# Nanobody mutations at the surface of a Methylorubrum recombinase-type protein

Target, a resolvase/invertase-type recombinase catalytic domain-containing protein from Methylorubrum (possibly one domain of it): MLYESALRRRSAELMRQWSALGVSVTRVSHEHHWALKSRMRGGRSLQPWRPLIDIKAEIRAFAGGCDLVTVMGWSTSADPTLLLPMHQLLRYLSQIEVIYRDGFIVFNEPASKALHIDYDEADGTQCKVIALSASGA

Starting nanobody: EVKLVESGGGLVQPGGSLRLSCAASGSGIKFYNMGWYRQTPGKQRDLVADIGYRGTIHYGDSVKGRFTISRDNTKNTVYLQMNSLKPEDTAVYYCYGVAEFMRDYWGQGTQVTVSS

The predicted pose of the binder on its target:
Amino acid sequence: MLYESALRRRSAELMRQWSALGVSVTRVSHEHHWALKSRMRGGRSLQPWRPLIDIKAEIRAFAGGCDLVTVMGWSTSADPTLLLPMHQLLRYLSQIEVIYRDGFIVFNEPASKALHIDYDEADGTQCKVIALSASGA
Amino acid sequence: EVKLVESGGGLVQPGGSLRLSCAASGSGIKFYNMGWYRQTPGKQRDLVADIGYRGTIHYGDSVKGRFTISRDNTKNTVYLQMNSLKPEDTAVYYCYGVAEFMRDYWGQGTQVTVSS
């Protein structure tokens, strides 16, 4: 809402970047994007930050078994939420750091948990798992 | 609790320069992204510039080449150097940061006025 134009511009840029790799992505609706952010803000840590050795294996363990995966970035203040094929996410992991230089978030299929992946080079690649809050009372 | 505090706003003539600063108070928070939005009355806040923890920078189209964003991660501080200011840059400038759990933080805003 407050930065809808920035979100729209960043969404178009990200979709172009993925399209240039031949990956078909879908932007999650504005309403669902903000609902996910709200549920994360009310969430809690399930797993503290820890070193991440094998990002592909971690993503598979966290959200494997699904054809599509939900991803949100934090490279800009207005990164959108995208839905994309799991196999293409895993195939293009080396390009993901260019697209999401500071890291990104993967949601499990029911969107009850989120895997955070942080490319902090000072501390090395790290990951954290949070539980999302239930929608409000 | 964590607050973002802006400084450096004011009145300047067209063609002039200002430097905005925004410091995060509070302990231990990592801001994955920090930046600046601006707002004129009756309009939504628009992105001016933001910068990721690892230095990835984005600018709004109207400020490219004139504004420079930077950050000091050890101080949790973001800076905006605004050069070649125009009357259309007149707005309230808000500091913005994104932290763990995708929590958004906003400053109170600082007025920048560009007029002769």

The site combines a loop around target Trp74, an acidic patch including Asp102, Asp118 and Asp120, and a helix-and-strand surface around Arg41. Residues are numbered sequentially along each chain, without an antibody numbering scheme. All structures and effects on binding are computed, and none has been checked by experiment. Each nanobody mutant is compared with the parent sequence, the best design up to that point.

## K30I/Y96D/F101S

In CDR1, Lys30 forms salt bridges with target Asp118 and Asp120. In CDR3, Tyr96 hydrogen-bonds to target Tyr3 and Ser77, while Phe101 lies against target Gly43, Arg44, Ser45, Lys128 and Ile130. Replacing all three is predicted to impair binding severely, and the parent sequence stays. No reliable pose emerges. Losing a charge pair and two rings probably removes too much support, although their shares cannot be separated.

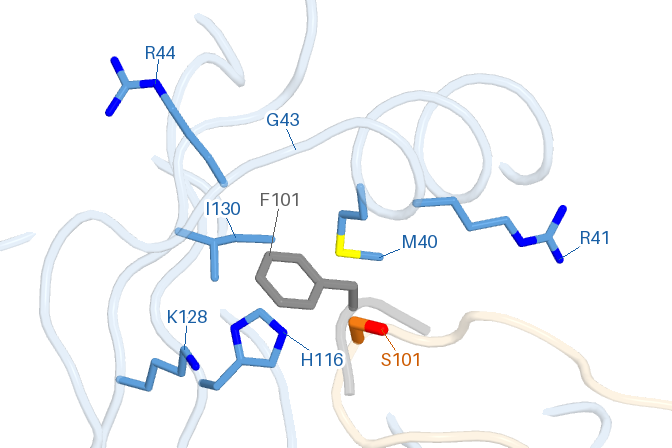
F101S overlaid on the parent pose near target Arg41, Lys128 and Ile130, with the old side chain gray, the new one orange and target residues blue. Here and below, any dashes link polar atoms that lie close in one sampled model; a bond that most other predictions lack is treated as absent in the text.

## Y32W/N33M/D50Q

Tyr32 of CDR1 rests on target Trp74 and Asp118. Its neighbor Asn33 and CDR2 Asp50 hydrogen-bond to the target's Ser75–Ser77 stretch. The combination is computed to be highly unfavorable and is dropped. The model cannot place this mutant with confidence; three larger side chains may crowd a loop previously met by short polar groups.

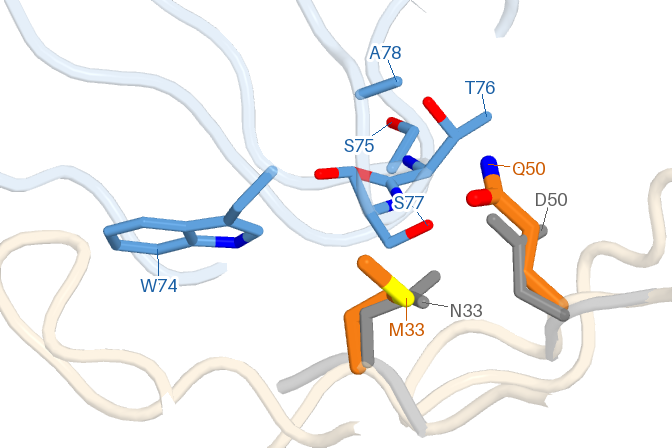
N33M and D50Q overlaid on the parent pose beside target Trp74 through Ala78.

## H58N

His58 of CDR2 sits against target Thr76. Asparagine is expected to leave binding about the same, so histidine stays. Asn58 also meets Thr76, suggesting that either side chain can supply this contact.

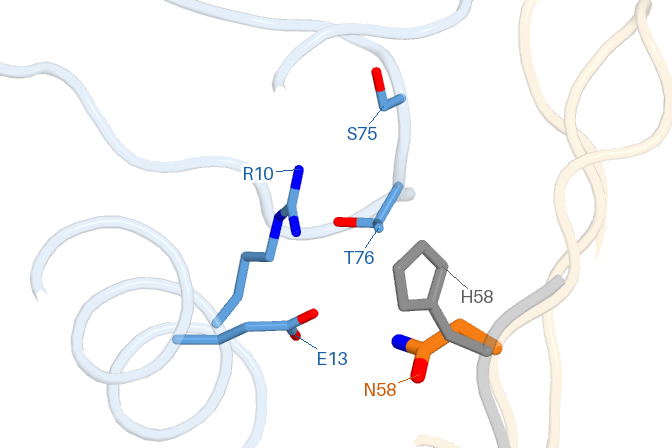
H58N with target Arg10, Glu13, Ser75 and Thr76.

## Y53N

Tyr53 of CDR2 hydrogen-bonds to target Asp102 through its backbone. The mutation is predicted to improve binding and enters the parent sequence. Asn53 keeps that bond and adds one to target Asp118, while nanobody Thr56 gains a bond to Asp102. A short amide donor appears to suit the acidic patch better than a bulky ring.

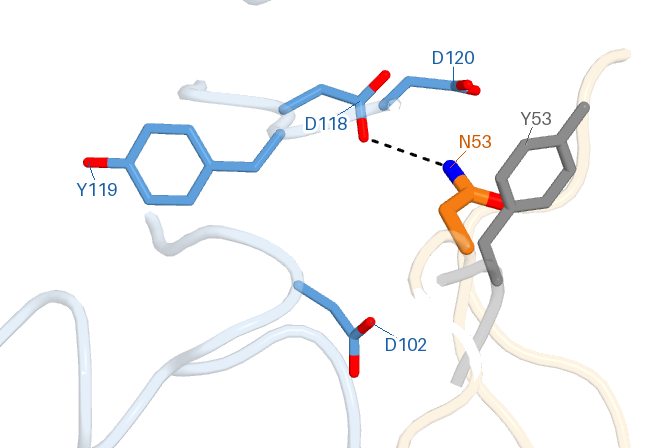
Y53N with target Asp102, Asp118, Tyr119 and Asp120.

## H58N in the Y53N background

His58 now lies against target Ala78. Here asparagine is expected to hurt, and it is not adopted. Asn58 contacts target Thr76 instead, and nanobody Asp50 loses its hydrogen bond to target Ser75. The shorter side chain seems unable to reproduce histidine's fit in this arrangement.

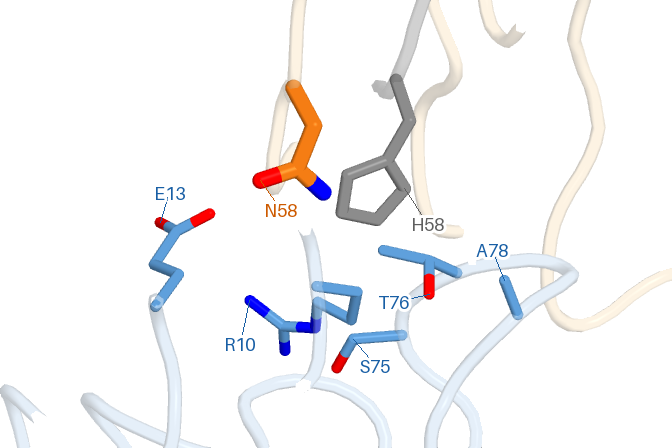
H58N with target Arg10, Thr76 and Ala78.

## T56G

Thr56 of CDR2 hydrogen-bonds to target Asp102. Removing its side chain is computed to be favorable, and the mutant becomes the parent sequence. The backbones of nanobody Gly55 and Gly56 now bond to Asp102, and that of Arg54 to target Arg101. Glycine's flexibility probably lets the turn direct its amide groups toward the carboxylate.

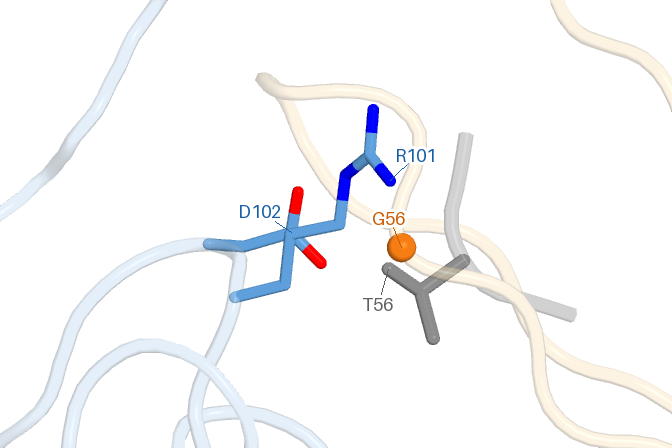
T56G with target Arg101 and Asp102.

## R103I

Arg103 of CDR3 lies along target Arg41. Isoleucine is predicted to impair binding greatly, leaving the parent sequence unchanged. Ile103 only grazes Arg41, and nanobody Tyr96 loses a hydrogen bond to target Lys37. The cost may reflect lost contact with nothing gained in return.

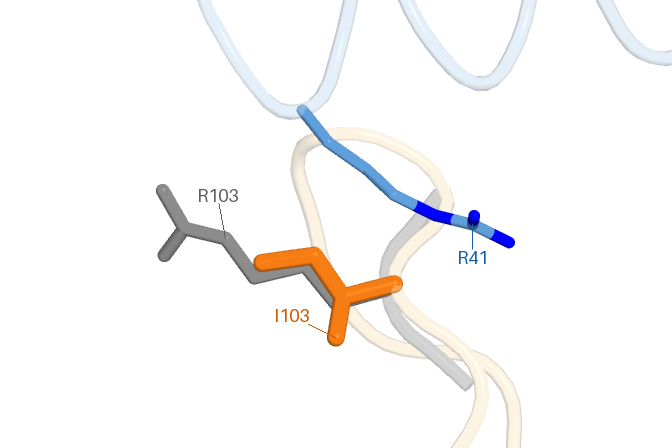
R103I beside target Arg41.

## H58N/V98L/R103I

At this stage His58 hydrogen-bonds to target Arg10 and contacts Ala78. In CDR3, Val98 scarcely reaches target Trp74, and Arg103 lies along target Arg41. Together the mutations are expected to hurt considerably, and the mutant is set aside. Leu98 settles against Trp74, but Asn58 and Ile103 make only marginal contact, and nanobody Asn53 loses its bond to target Asp118. These losses plausibly outweigh the added packing.

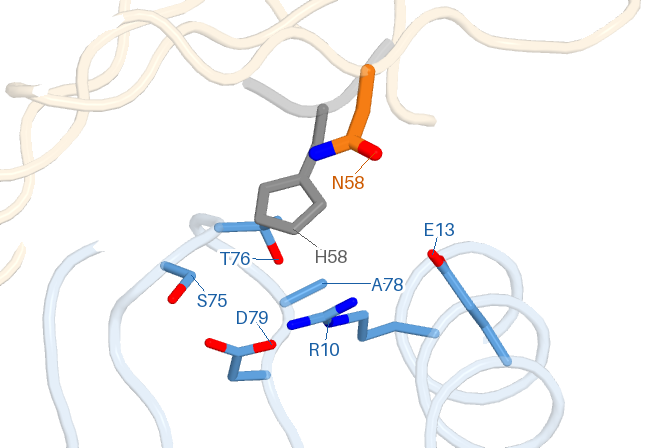
H58N with target Arg10, Ala78 and Asp79.

## H58N in the Y53N/T56G background

The His58 contacts with target Arg10 and Ala78 are now tested alone. Asparagine is computed to be strongly unfavorable, and histidine is retained. Asn58 finds no stable partner. The penalty across backgrounds appears to grow as histidine becomes more engaged with the target.

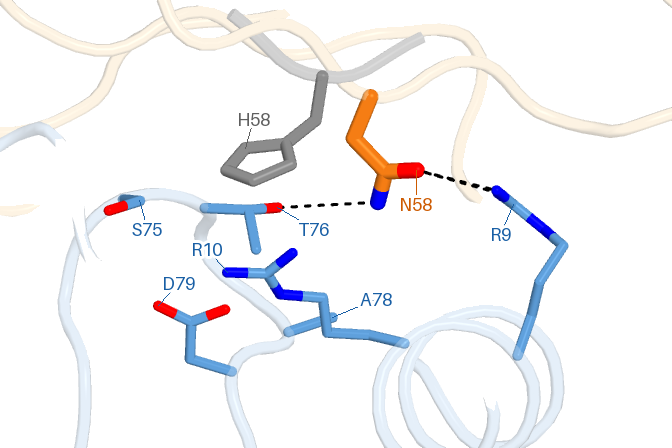
H58N with target Arg9, Arg10, Ala78 and Asp79.

## I29V/V98L/R103I

Ile29 of CDR1 has no consistent target contact, Val98 just brushes target Trp74, and Arg103 rests on target Arg41. This combination is expected to help, and all three mutations are carried forward. Leu98 packs against Trp74, nanobody Asn53 gains a backbone hydrogen bond with target Glu121, and nanobody Met102 reaches target Thr76. Val29 stays off the interface and Ile103 hardly meets Arg41.

The added contacts may offset the cost of R103I, but no single mutation can be credited. The earlier mutant containing V98L/R103I differed both in carrying H58N and in lacking I29V.

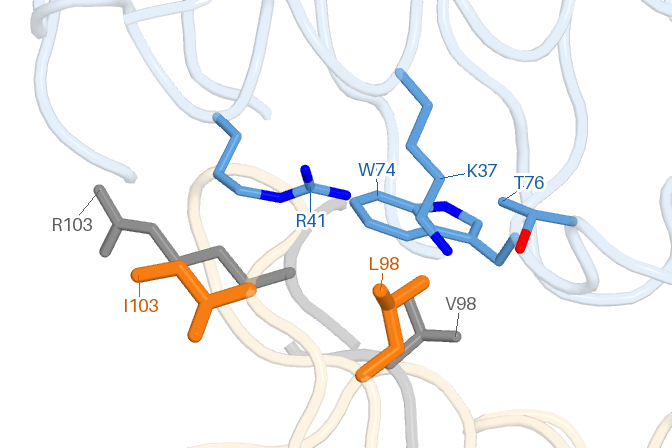
V98L and R103I with target Lys37, Arg41, Trp74 and Thr76.

## N33S/G52H/F101N

Asn33 now contacts target Trp74, Gly52 of CDR2 lightly touches target Asp102, and Phe101 covers the strand surface around target Ile130. The mutant is predicted to impair binding sharply and is discarded. Its pose is uncertain. Loss of the phenyl ring or crowding of the CDR2 turn by histidine could each contribute.

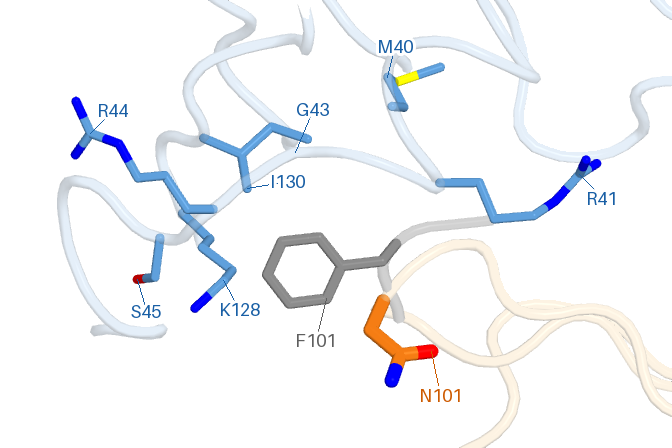
F101N overlaid on the parent pose near target Arg41, Lys128 and Ile130.

## Y96W

Tyr96 now makes only glancing contact with target Lys37 and Thr76. Tryptophan is computed to be unfavorable, so tyrosine remains. Trp96 has no persistent partner, and nanobody Asn53 loses its backbone bond with target Glu121, although other CDR2 contacts form. The contacts offer no clear explanation.

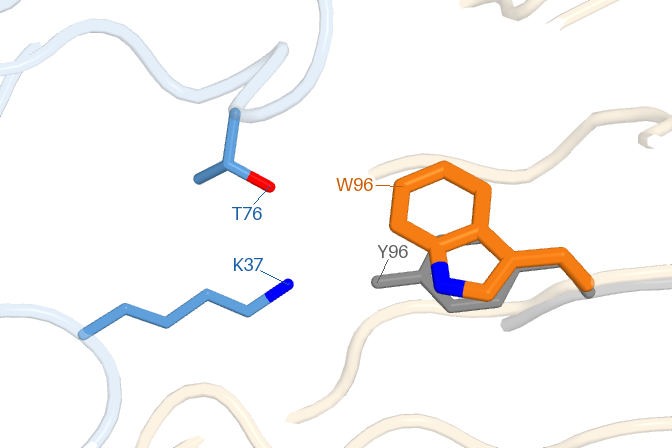
Y96W with target Lys37 and Thr76.

## G55K

Gly55 of CDR2 bonds to target Asp102 through its backbone. Lysine is predicted to make little difference and is not kept. Lys55 preserves the bond and adds a salt bridge to target Glu121. The cost of desolvating and ordering a flexible side chain may cancel that gain.

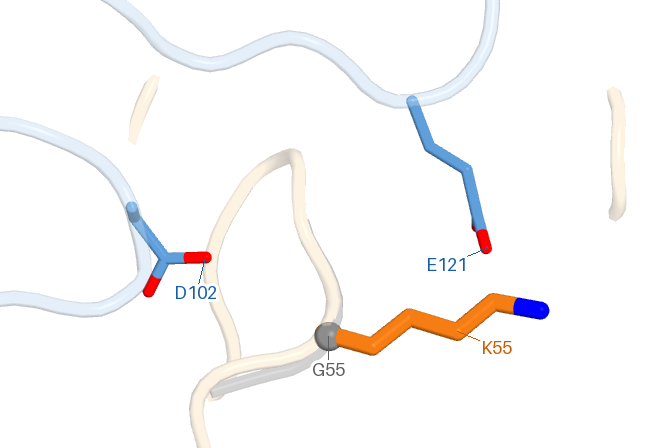
G55K with target Asp102 and Glu121.

## N33K/L98Y/F101H

Asn33 and Leu98 both contact target Trp74, while Phe101 lies over the target's strands. Changing them together is expected to hurt badly, and the parent sequence stands. No dependable pose results. Larger residues may crowd Trp74, and histidine may be too polar a substitute for phenylalanine, but neither effect is isolated.

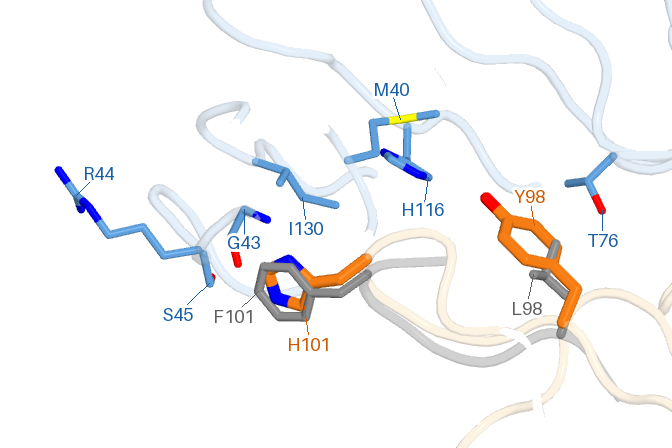
F101H and L98Y with target Met40, Arg44, Thr76 and Ile130.

## R54Q

Arg54 of CDR2 contacts target Arg101, Asp102 and Tyr119, hydrogen-bonding to each through its backbone. Glutamine is computed to be roughly neutral, and arginine stays. Gln54 preserves these interactions and adds a bond to the backbone of target Glu121. This position seems to depend more on its main chain than on positive charge.

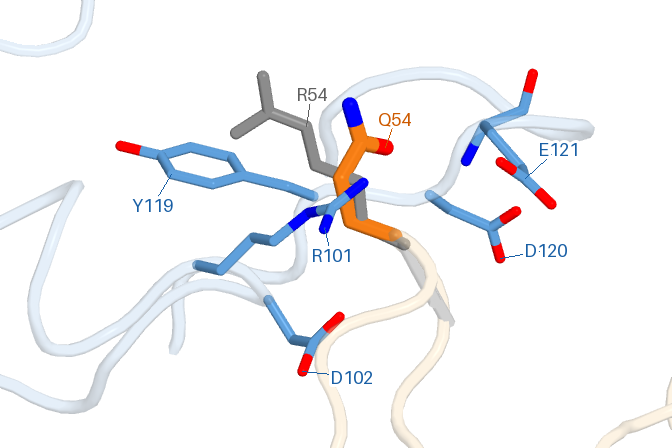
R54Q with target Arg101, Asp102, Tyr119 and Glu121.

## H58K

His58 now touches target Ala78 and hydrogen-bonds to Asp79. Lysine is predicted to impair binding and is not adopted. Lys58 forms a salt bridge with Asp79 but brings its charge close to target Arg10. Nanobody Asn53 and Lys75 also lose their links to target Glu121 and Asp120, respectively. A largely neutral histidine probably suits these mixed charges better.

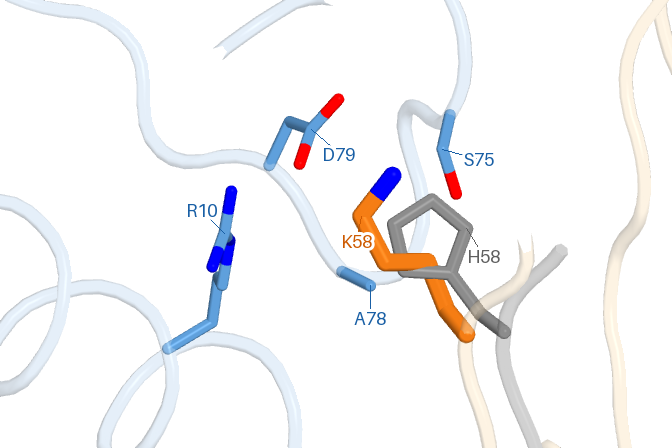
H58K with target Arg10, Ser75, Ala78 and Asp79.

## Y32I

Tyr32 hydrogen-bonds to target Trp49 and packs against Trp49, Trp74 and Asp118. Isoleucine is expected to hurt, so tyrosine is kept. Ile32 still meets both tryptophans but loses the hydrogen bond and the Asp118 contact, suggesting that hydrophobicity alone cannot replace tyrosine's reach and hydroxyl group.

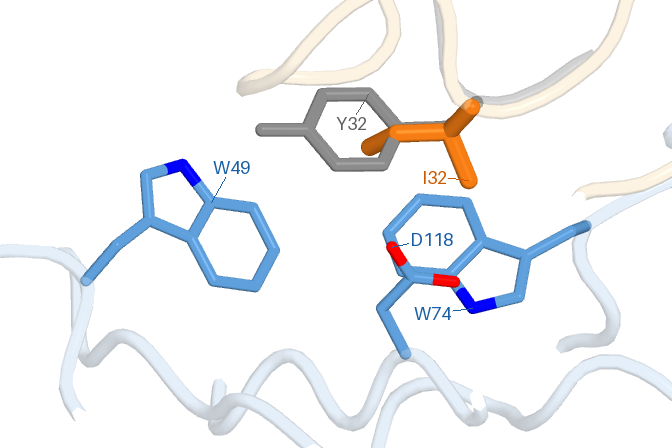
Y32I with target Trp49, Trp74 and Asp118.

## The resulting design

The best design carries I29V/Y53N/T56G/V98L/R103I. It has a confidently modeled interface and is predicted to bind far better than the starting nanobody.

Final sequence: EVKLVESGGGLVQPGGSLRLSCAASGSGVKFYNMGWYRQTPGKQRDLVADIGNRGGIHYGDSVKGRFTISRDNTKNTVYLQMNSLKPEDTAVYYCYGLAEFMIDYWGQGTQVTVSS

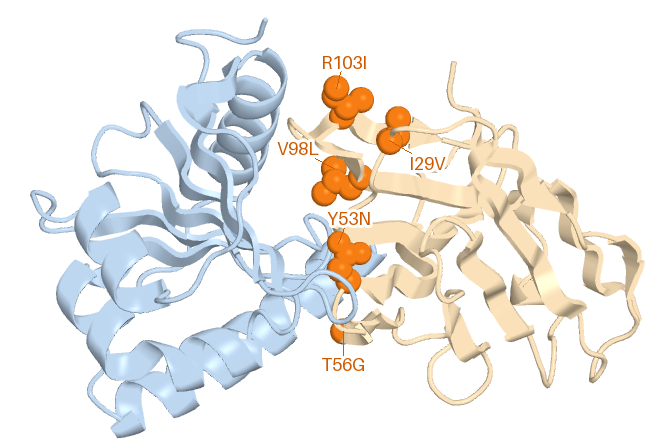
The final complex, with the target pale blue, the nanobody pale orange and side chains that differ from the start as orange spheres.

## What the predictions favor for this target

At the target's acidic patch, the predictions favor a compact CDR2 turn: a short hydrogen-bond donor at nanobody position 53 for target Asp118, and glycine at 56 so that the backbone can engage target Asp102. Positions 54 and 55 tolerate the side-chain changes tested. Nanobody Lys30 and Lys75 supply complementary charge, although neither is tested alone.

Around target Trp49 and Trp74, the preferred design has tyrosine at nanobody position 32 and leucine at 98, the latter supported only in combination. Histidine is favored at 58, between target Arg10 and Asp79. In CDR3, Phe101 and Met102 cover the target's strand and helix surface, flanked by salt bridges from Glu100 to target Lys128 and from Asp104 to target Lys37 and Arg41. Every mutant that replaces Phe101 loses a reliable pose, though each also carries other mutations.

The predictions argue against asparagine or lysine at nanobody position 58, isoleucine at 32, tryptophan at 96, R103I on its own, and enlarging several residues at once against the target's Trp74 loop.